# A helical minibinder against an Actinomycetes transcriptional regulator

A lone phenylalanine sits among several arginines at this site on a transcriptional regulator from Actinomycetes, with a proline-rich loop nearby. The binder is a 66-residue helical miniprotein. Every structure and outcome described here is computed, and none has been measured.

Target sequence: MTKRRYTCGLDAAIAVMGGKWKGLILFSLGDGPLRFGELGRTVSGISERILILQLREMEASGLVHREVHPQVPPKVEYSLTAFGRSLNDALAPLGEWGEEHLERIEAIP

Starting binder: PGDEDYSEEEKDTVYDLVEEYEFEPMSRKEKRALIDEIAESLIKMGLTEEEAYNLANLIVKDMEEQ

Here is the predicted structure of the unmutated complex.
């Protein structure tokens, strides 16, 4: 009997999300494409090295699209795929929950 | 001059070039090649040689220290 890779849909969704960075990156891309440097400035506290790794994983997972504009110098932008946007939409209620409870969450030891 | 003396477009040009690069492990030879490539692109945008190398070194050094 072959084991299921994930216990349930929540387990699968959390596995795709990993840590906090992918959700924040998805959120930042919600209004259109951003360059790497723009993402670094928008996602508070992320180092450039971590951002590189996250974007590579997200591209491999089909969450984001990396576009190289052939100009001099070249311009690189990241945008949400349809899959990435669907996940970002699913995360919106979680973000609203966080905002509603922010003071209580900040008080957790 | 620090990075605040450069436009966002100048800095983003550097970041676009750096994010394609395999940052680690990086030899001193590989670092020099990256710095030269970044500086060349910035000079084509109109920066002086001094301005271009200063910005390239600032960003690459900052990323190495992360």
């Amino acid at each position: 009997m072959t084991k299921r890779r994930y216990t349930c849909g929540l387990d699968a969704a959390i596995a795709v999300m990993g840590g906090k960075w992918k959700g924040l990156i998805l959120f930042s891309l919600g209004d259109g494409p951003l360059r790497f440097g723009e993402l670094g400035r928008t996602v508070s506290g992320i180092s450039e090295r971590i951002l590189i790794l996250q974007l590579r994983e997200m591209e491999a997972s089909g969450l984001v699209h990396r576009e190289v504009h052939p100009q001099v110098p070249p311009k690189v932008e990241y945008s949400l795929t349809a899959f990435g946007r669907s996940l970002n939409d699913a995360l919106a209620p979680l973000g609203e929950w966080g905002e509603e409870h922010l003071e209580r969450i900040e008080a957790i030891p | 001059p620090g990075d605040e003396d450069y436009s966002e477009e100048e800095k983003d040009t550097v970041y676009d070039l750096v994010e394609e690069y395999e940052f680690e492990p990086m030899s001193r030879k590989e670092k020099r090649a990256l710095i030269d490539e970044i500086a060349e692109s910035l000079i084509k945008m109109g920066l002086t040689e001094e301005e271009a190398y200063n910005l390239a070194n600032l960003i690459v050094k900052d990323m190495e220290e992360q």

The binder's first helix supplies most of the starting interface, presenting acidic side chains to target Arg35, Arg41 and Arg66 and lying against Phe36. The binder's C-terminal end meets target Glu48 and Arg49. Each variant is made from the current lead and compared with it.

## The middle of helix 1 and the binder's periphery

D16F+E19L replaces two acids on helix 1. Binder Asp16 forms a salt bridge with target Arg35, rests on Val76 and hydrogen-bonds to its backbone. Binder Glu19 lies against target Phe36, Ile52 and Tyr78, with a hydrogen bond to that tyrosine and a salt bridge to Arg66. The variant is predicted to bind worse and cannot be placed reliably on the target. Hydrophobic side chains probably fail to make up for the polar contacts, though neither swap can be blamed alone.

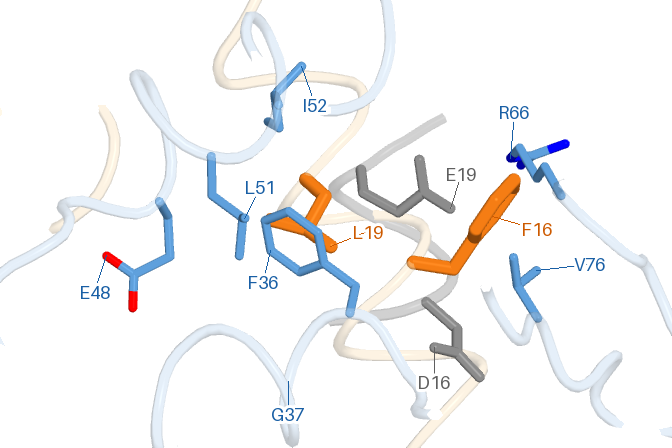
D16F+E19L laid onto the starting pose near target Phe36, Ile52, Arg66 and Val76, with old side chains gray, new ones orange and target residues blue. These views use one predicted model apiece and draw its polar contacts as dashes; the discussion ignores those that don't recur across predictions.

P25D+D62R changes a loop proline that has no lasting target contact and a helix 3 aspartate that sits near the like charge of target Glu48. The calculation favors the pair, and it becomes the current lead. Asp25 finds no regular partner, and Arg62 only grazes Glu48. Elsewhere, binder Leu17 settles on target Pro74, while binder Glu19, Glu24 and Met45 lose their packing against target Ile52, Arg49 and Pro73, respectively. Relief of charge repulsion is a plausible explanation, but the swaps are never tested apart.

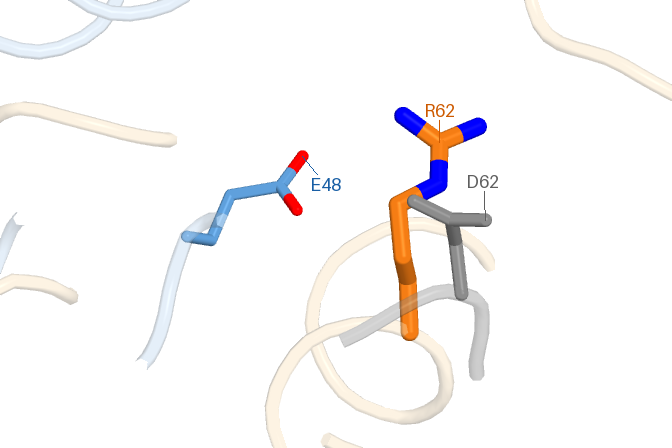
D62R beside target Glu48.

## The charged face of helix 1

D12Y replaces an aspartate that lies against target Arg35 and pairs with Arg41, close to the negative charge of Glu38. It scores far below the current lead, with no dependable binding geometry. Lost charge and added bulk could both contribute.

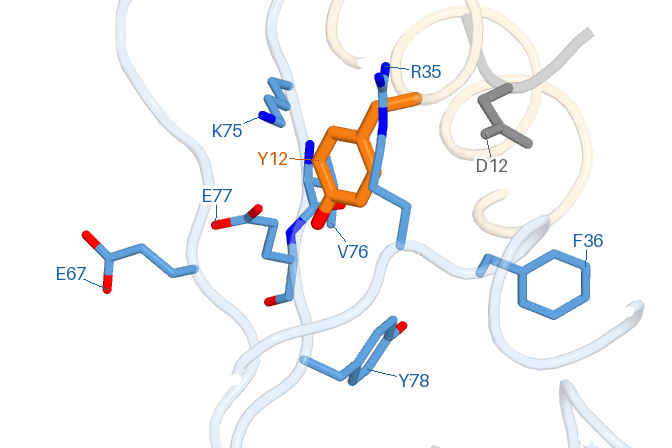
D12Y overlaid on the current lead's pose, with target Arg35, Phe36 and Val76.

D12E keeps the charge that faces target Arg41 and lengthens the side chain by one methylene. This is predicted to be very harmful, and the binder's placement becomes uncertain. Charge alone therefore seems insufficient, and the short reach of aspartate may be what fits between the arginines.

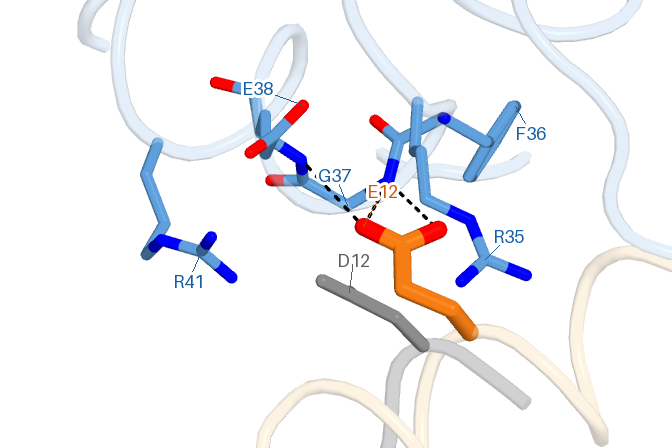
D12E with target Arg35, Glu38 and Arg41.

In Y15E+S41D, the original tyrosine covers target Phe36, Gly37 and Glu48 and hydrogen-bonds to that glutamate, while binder Ser41 on helix 2 just brushes target Pro73. The calculation strongly disfavors the variant and yields no trustworthy complex. Trading the ring for an acid near Glu48 is a likely cause, although S41D may contribute.

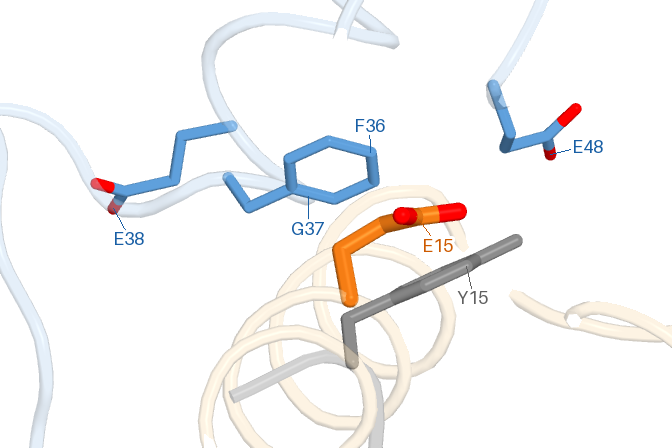
Y15E from this pair, superimposed on the current lead's pose by target Phe36, Gly37 and Glu48.

E8W alters the early part of helix 1, where Glu8 leans on target Arg41 and forms a salt bridge with it. Predicted binding is much worse, and no clear docking emerges. Tryptophan can stack on arginine, but here that apparently cannot substitute for a charge pair.

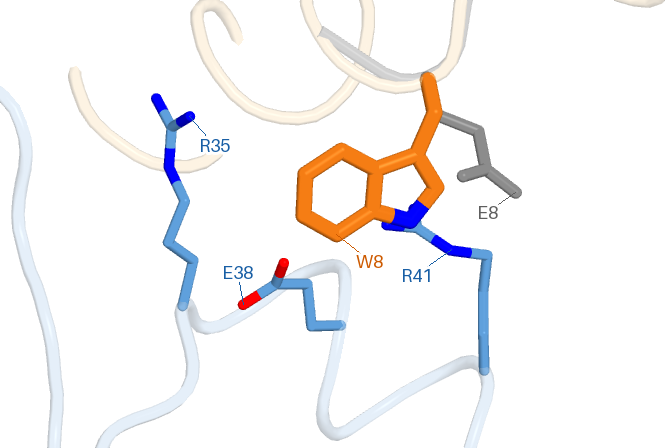
E8W laid onto the current lead's pose near target Arg35, Glu38 and Arg41.

## The C-terminal tail

E65A trims a tail glutamate that makes no persistent contact with the target. The swap is predicted to be harmless, scoring about level with the current lead, and is not carried forward. Ala65 is equally unengaged, which presumably explains the indifference.

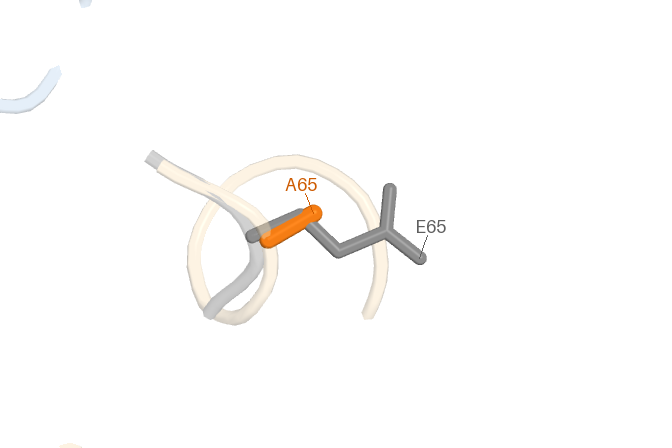
E65A, with no target residue near enough to be drawn.

## Along the length of helix 1

D12W+Y21W puts tryptophans in place of Asp12, the partner of target Arg35 and Arg41, and Tyr21, which only skims target Arg56. The variant falls far below the current lead in the calculation and has no well-defined binding mode. The other swaps at position 12 suggest that losing the aspartate would suffice, leaving the effect of Y21W unknown.

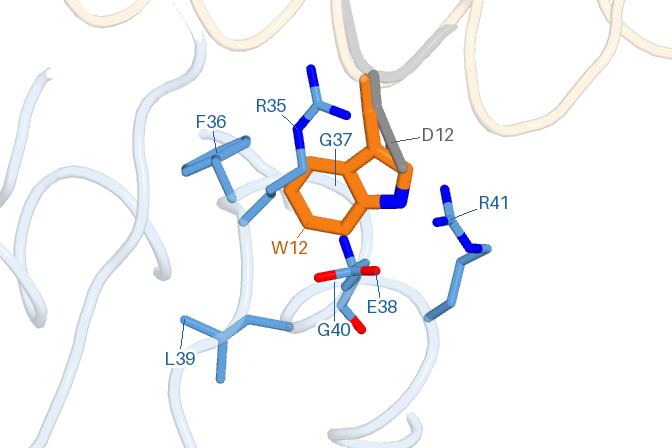
D12W overlaid on the current lead's pose, with target Arg35, Glu38 and Arg41.

E8H+D12L replaces both binder acids that pair with target Arg41. It is predicted to bind much worse, and its position on the target is unresolved. Neither histidine nor leucine offers a negative charge, so the arginine is probably left unpaired.

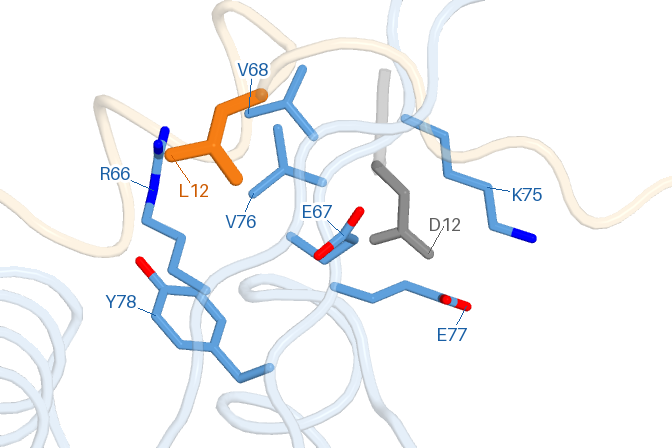
D12L superimposed on the current lead's pose, with target Arg66, Val68, Val76 and Tyr78.

D12F sets a nonpolar ring where the aspartate meets target Arg35 and Arg41. The calculation heavily disfavors it and settles on no convincing arrangement. Since tyrosine fares similarly, the hydroxyl is unlikely to be the issue, and both rings lack the compact carboxylate.

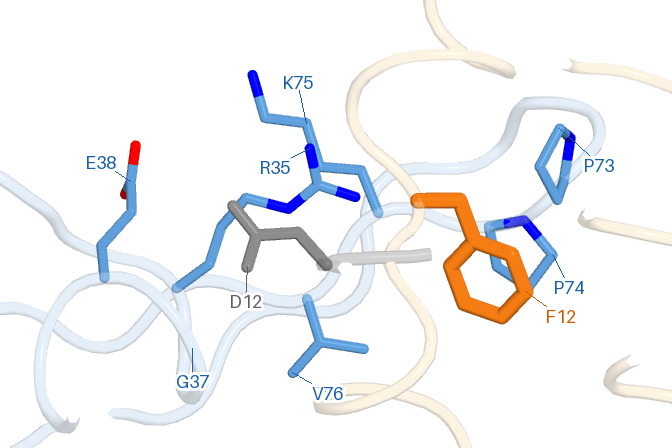
D12F laid onto the current lead's pose near target Arg35, Glu38 and Pro73.

E20D shortens a glutamate that, in the current lead, has a salt bridge to target Arg66 and a backbone hydrogen bond with Arg56. The swap is predicted to be severely harmful, leaving no reliable pose. Shorter reach may matter, as may aspartate's weaker preference for a helix.

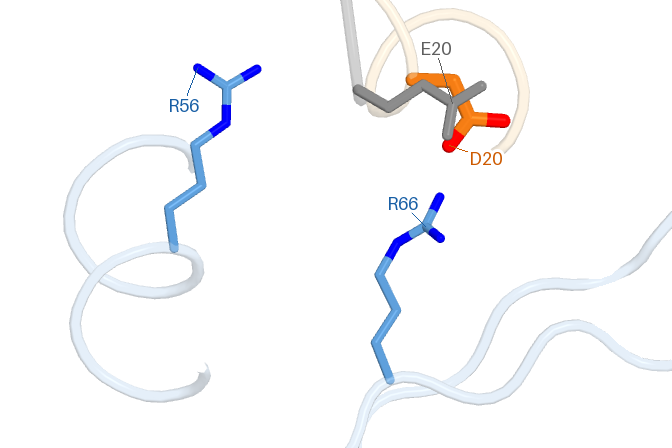
E20D overlaid on the current lead's pose, with target Arg56 and Arg66.

Y15E, now on its own, removes the ring that rests on target Phe36, Gly37 and Glu48. It scores far below the current lead and cannot be docked with confidence, so this swap needs no help from S41D to do damage. The likely costs are lost packing, a lost hydrogen bond and repulsion from Glu48.

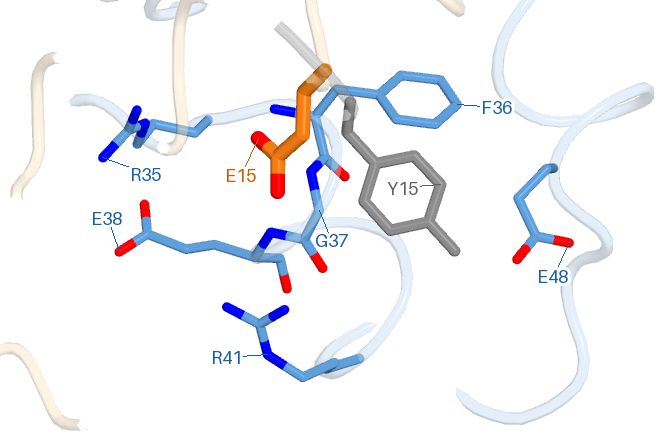
Y15E alone, superimposed on the current lead's pose by target Phe36, Gly37 and Glu48.

D16E+L17K lengthens the acid that links target Arg35 with the Val76 backbone and puts a charge in place of the leucine on target Pro74. Modelled binding is much poorer, with no settled orientation. Glutamate may overshoot the backbone contact, or lysine may suit the proline surface badly, and this variant cannot distinguish the two.

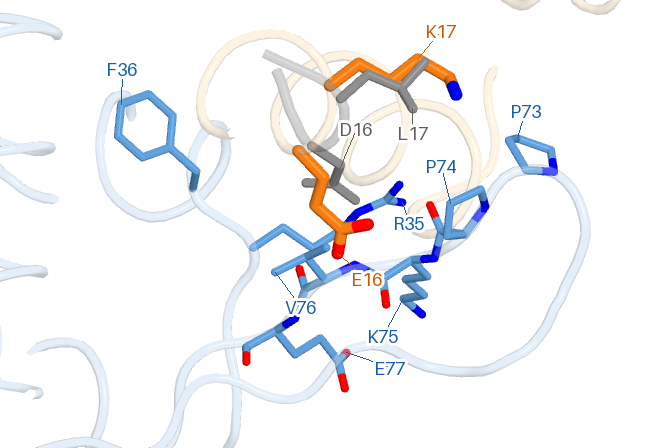
D16E+L17K laid onto the current lead's pose near target Arg35, Pro74 and Val76.

D12I exchanges the aspartate at target Arg35 and Arg41 for a branched hydrophobic residue. It is strongly disfavored by the calculation, and the complex is again poorly defined. As with every replacement here, the simplest reading is that the site needs both aspartate's charge and its size.

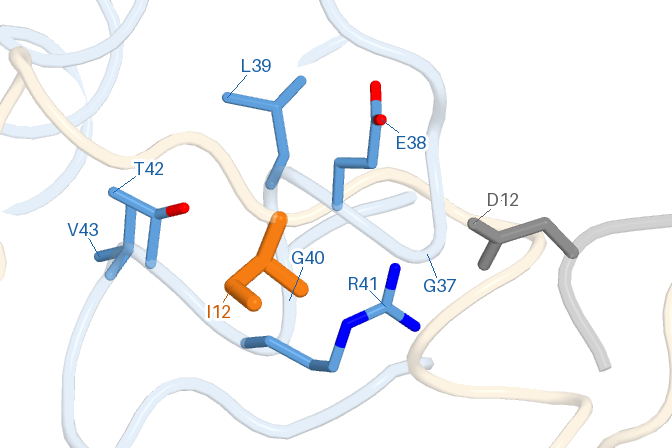
D12I overlaid on the current lead's pose, with target Gly37, Glu38 and Arg41.

## Beside the target's proline loop

L17Y puts an aromatic ring in place of the leucine touching target Pro74. The variant is predicted to bind far better and becomes the current lead. Tyr17 spans target Pro73 and Pro74, and binder Asp16 gains packing against Pro74 and Lys75. Binder Asp12 no longer sits close to target Glu38. Binder Glu19 exchanges its salt bridge to target Arg66 for a backbone hydrogen bond, and loses a backbone hydrogen bond with Arg56. Aromatic rings stack well against proline, which probably underlies the gain, although the neighboring adjustments may help.

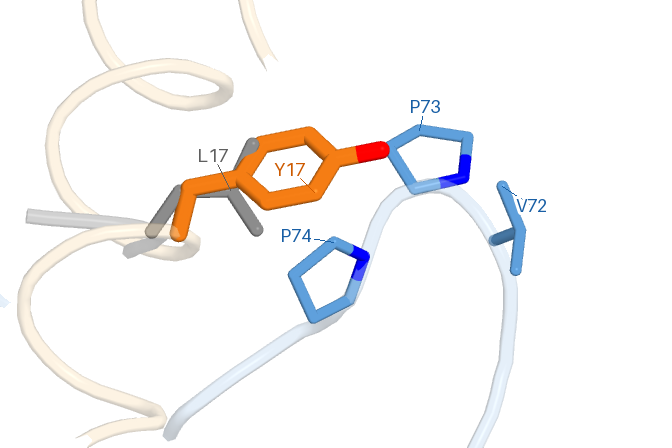
L17Y with target Val72, Pro73 and Pro74.

E20A cuts back a glutamate that, with Tyr17 present, rests on target Pro74 and no longer pairs with Arg66. It scores above the current lead and is kept. Ala20 preserves the Pro74 contact, while binder Asp16 loses its own contact with that proline. Alanine's strong helix preference could explain why it helps where aspartate hurts, though those swaps are made in different backgrounds.

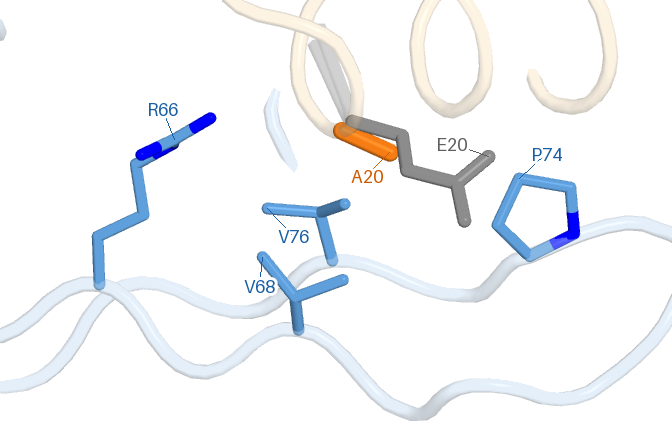
E20A with target Arg66, Val68, Pro74 and Val76.

## The whole interface

The best design in the series carries L17Y+E20A+P25D+D62R. It scores far above the start and has a confidently predicted interface, in which binder Arg62 now forms a salt bridge with target Glu48.

Final binder: PGDEDYSEEEKDTVYDYVEAYEFEDMSRKEKRALIDEIAESLIKMGLTEEEAYNLANLIVKRMEEQ

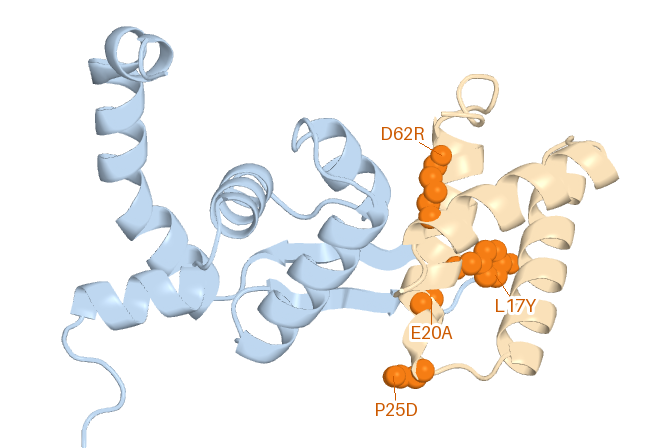
The final complex, with the target pale blue, the binder pale orange and side chains that differ from the start as orange spheres.

The predictions favor a helix that offers precisely placed acids to the target's arginines: Glu8 and Asp12 for Arg41, and Asp16 for Arg35 and the Val76 backbone. Position 12 accepts none of the replacements tried, even glutamate. The case for binder Asp16 and Glu19 is less direct, because they change only alongside other swaps.

The predictions also favor tyrosines at binder positions 15 and 17, the first over target Phe36, Gly37 and Glu48 and the second on Pro73 and Pro74. With Tyr17 in place, a small, helix-friendly alanine suits position 20. Arginine at binder position 62 complements target Glu48, though its benefit is not separated from that of P25D. The changes to avoid are bulky or hydrophobic replacements for the anchoring acids, an acid in place of Tyr15, and casual exchanges of aspartate and glutamate along the binding face.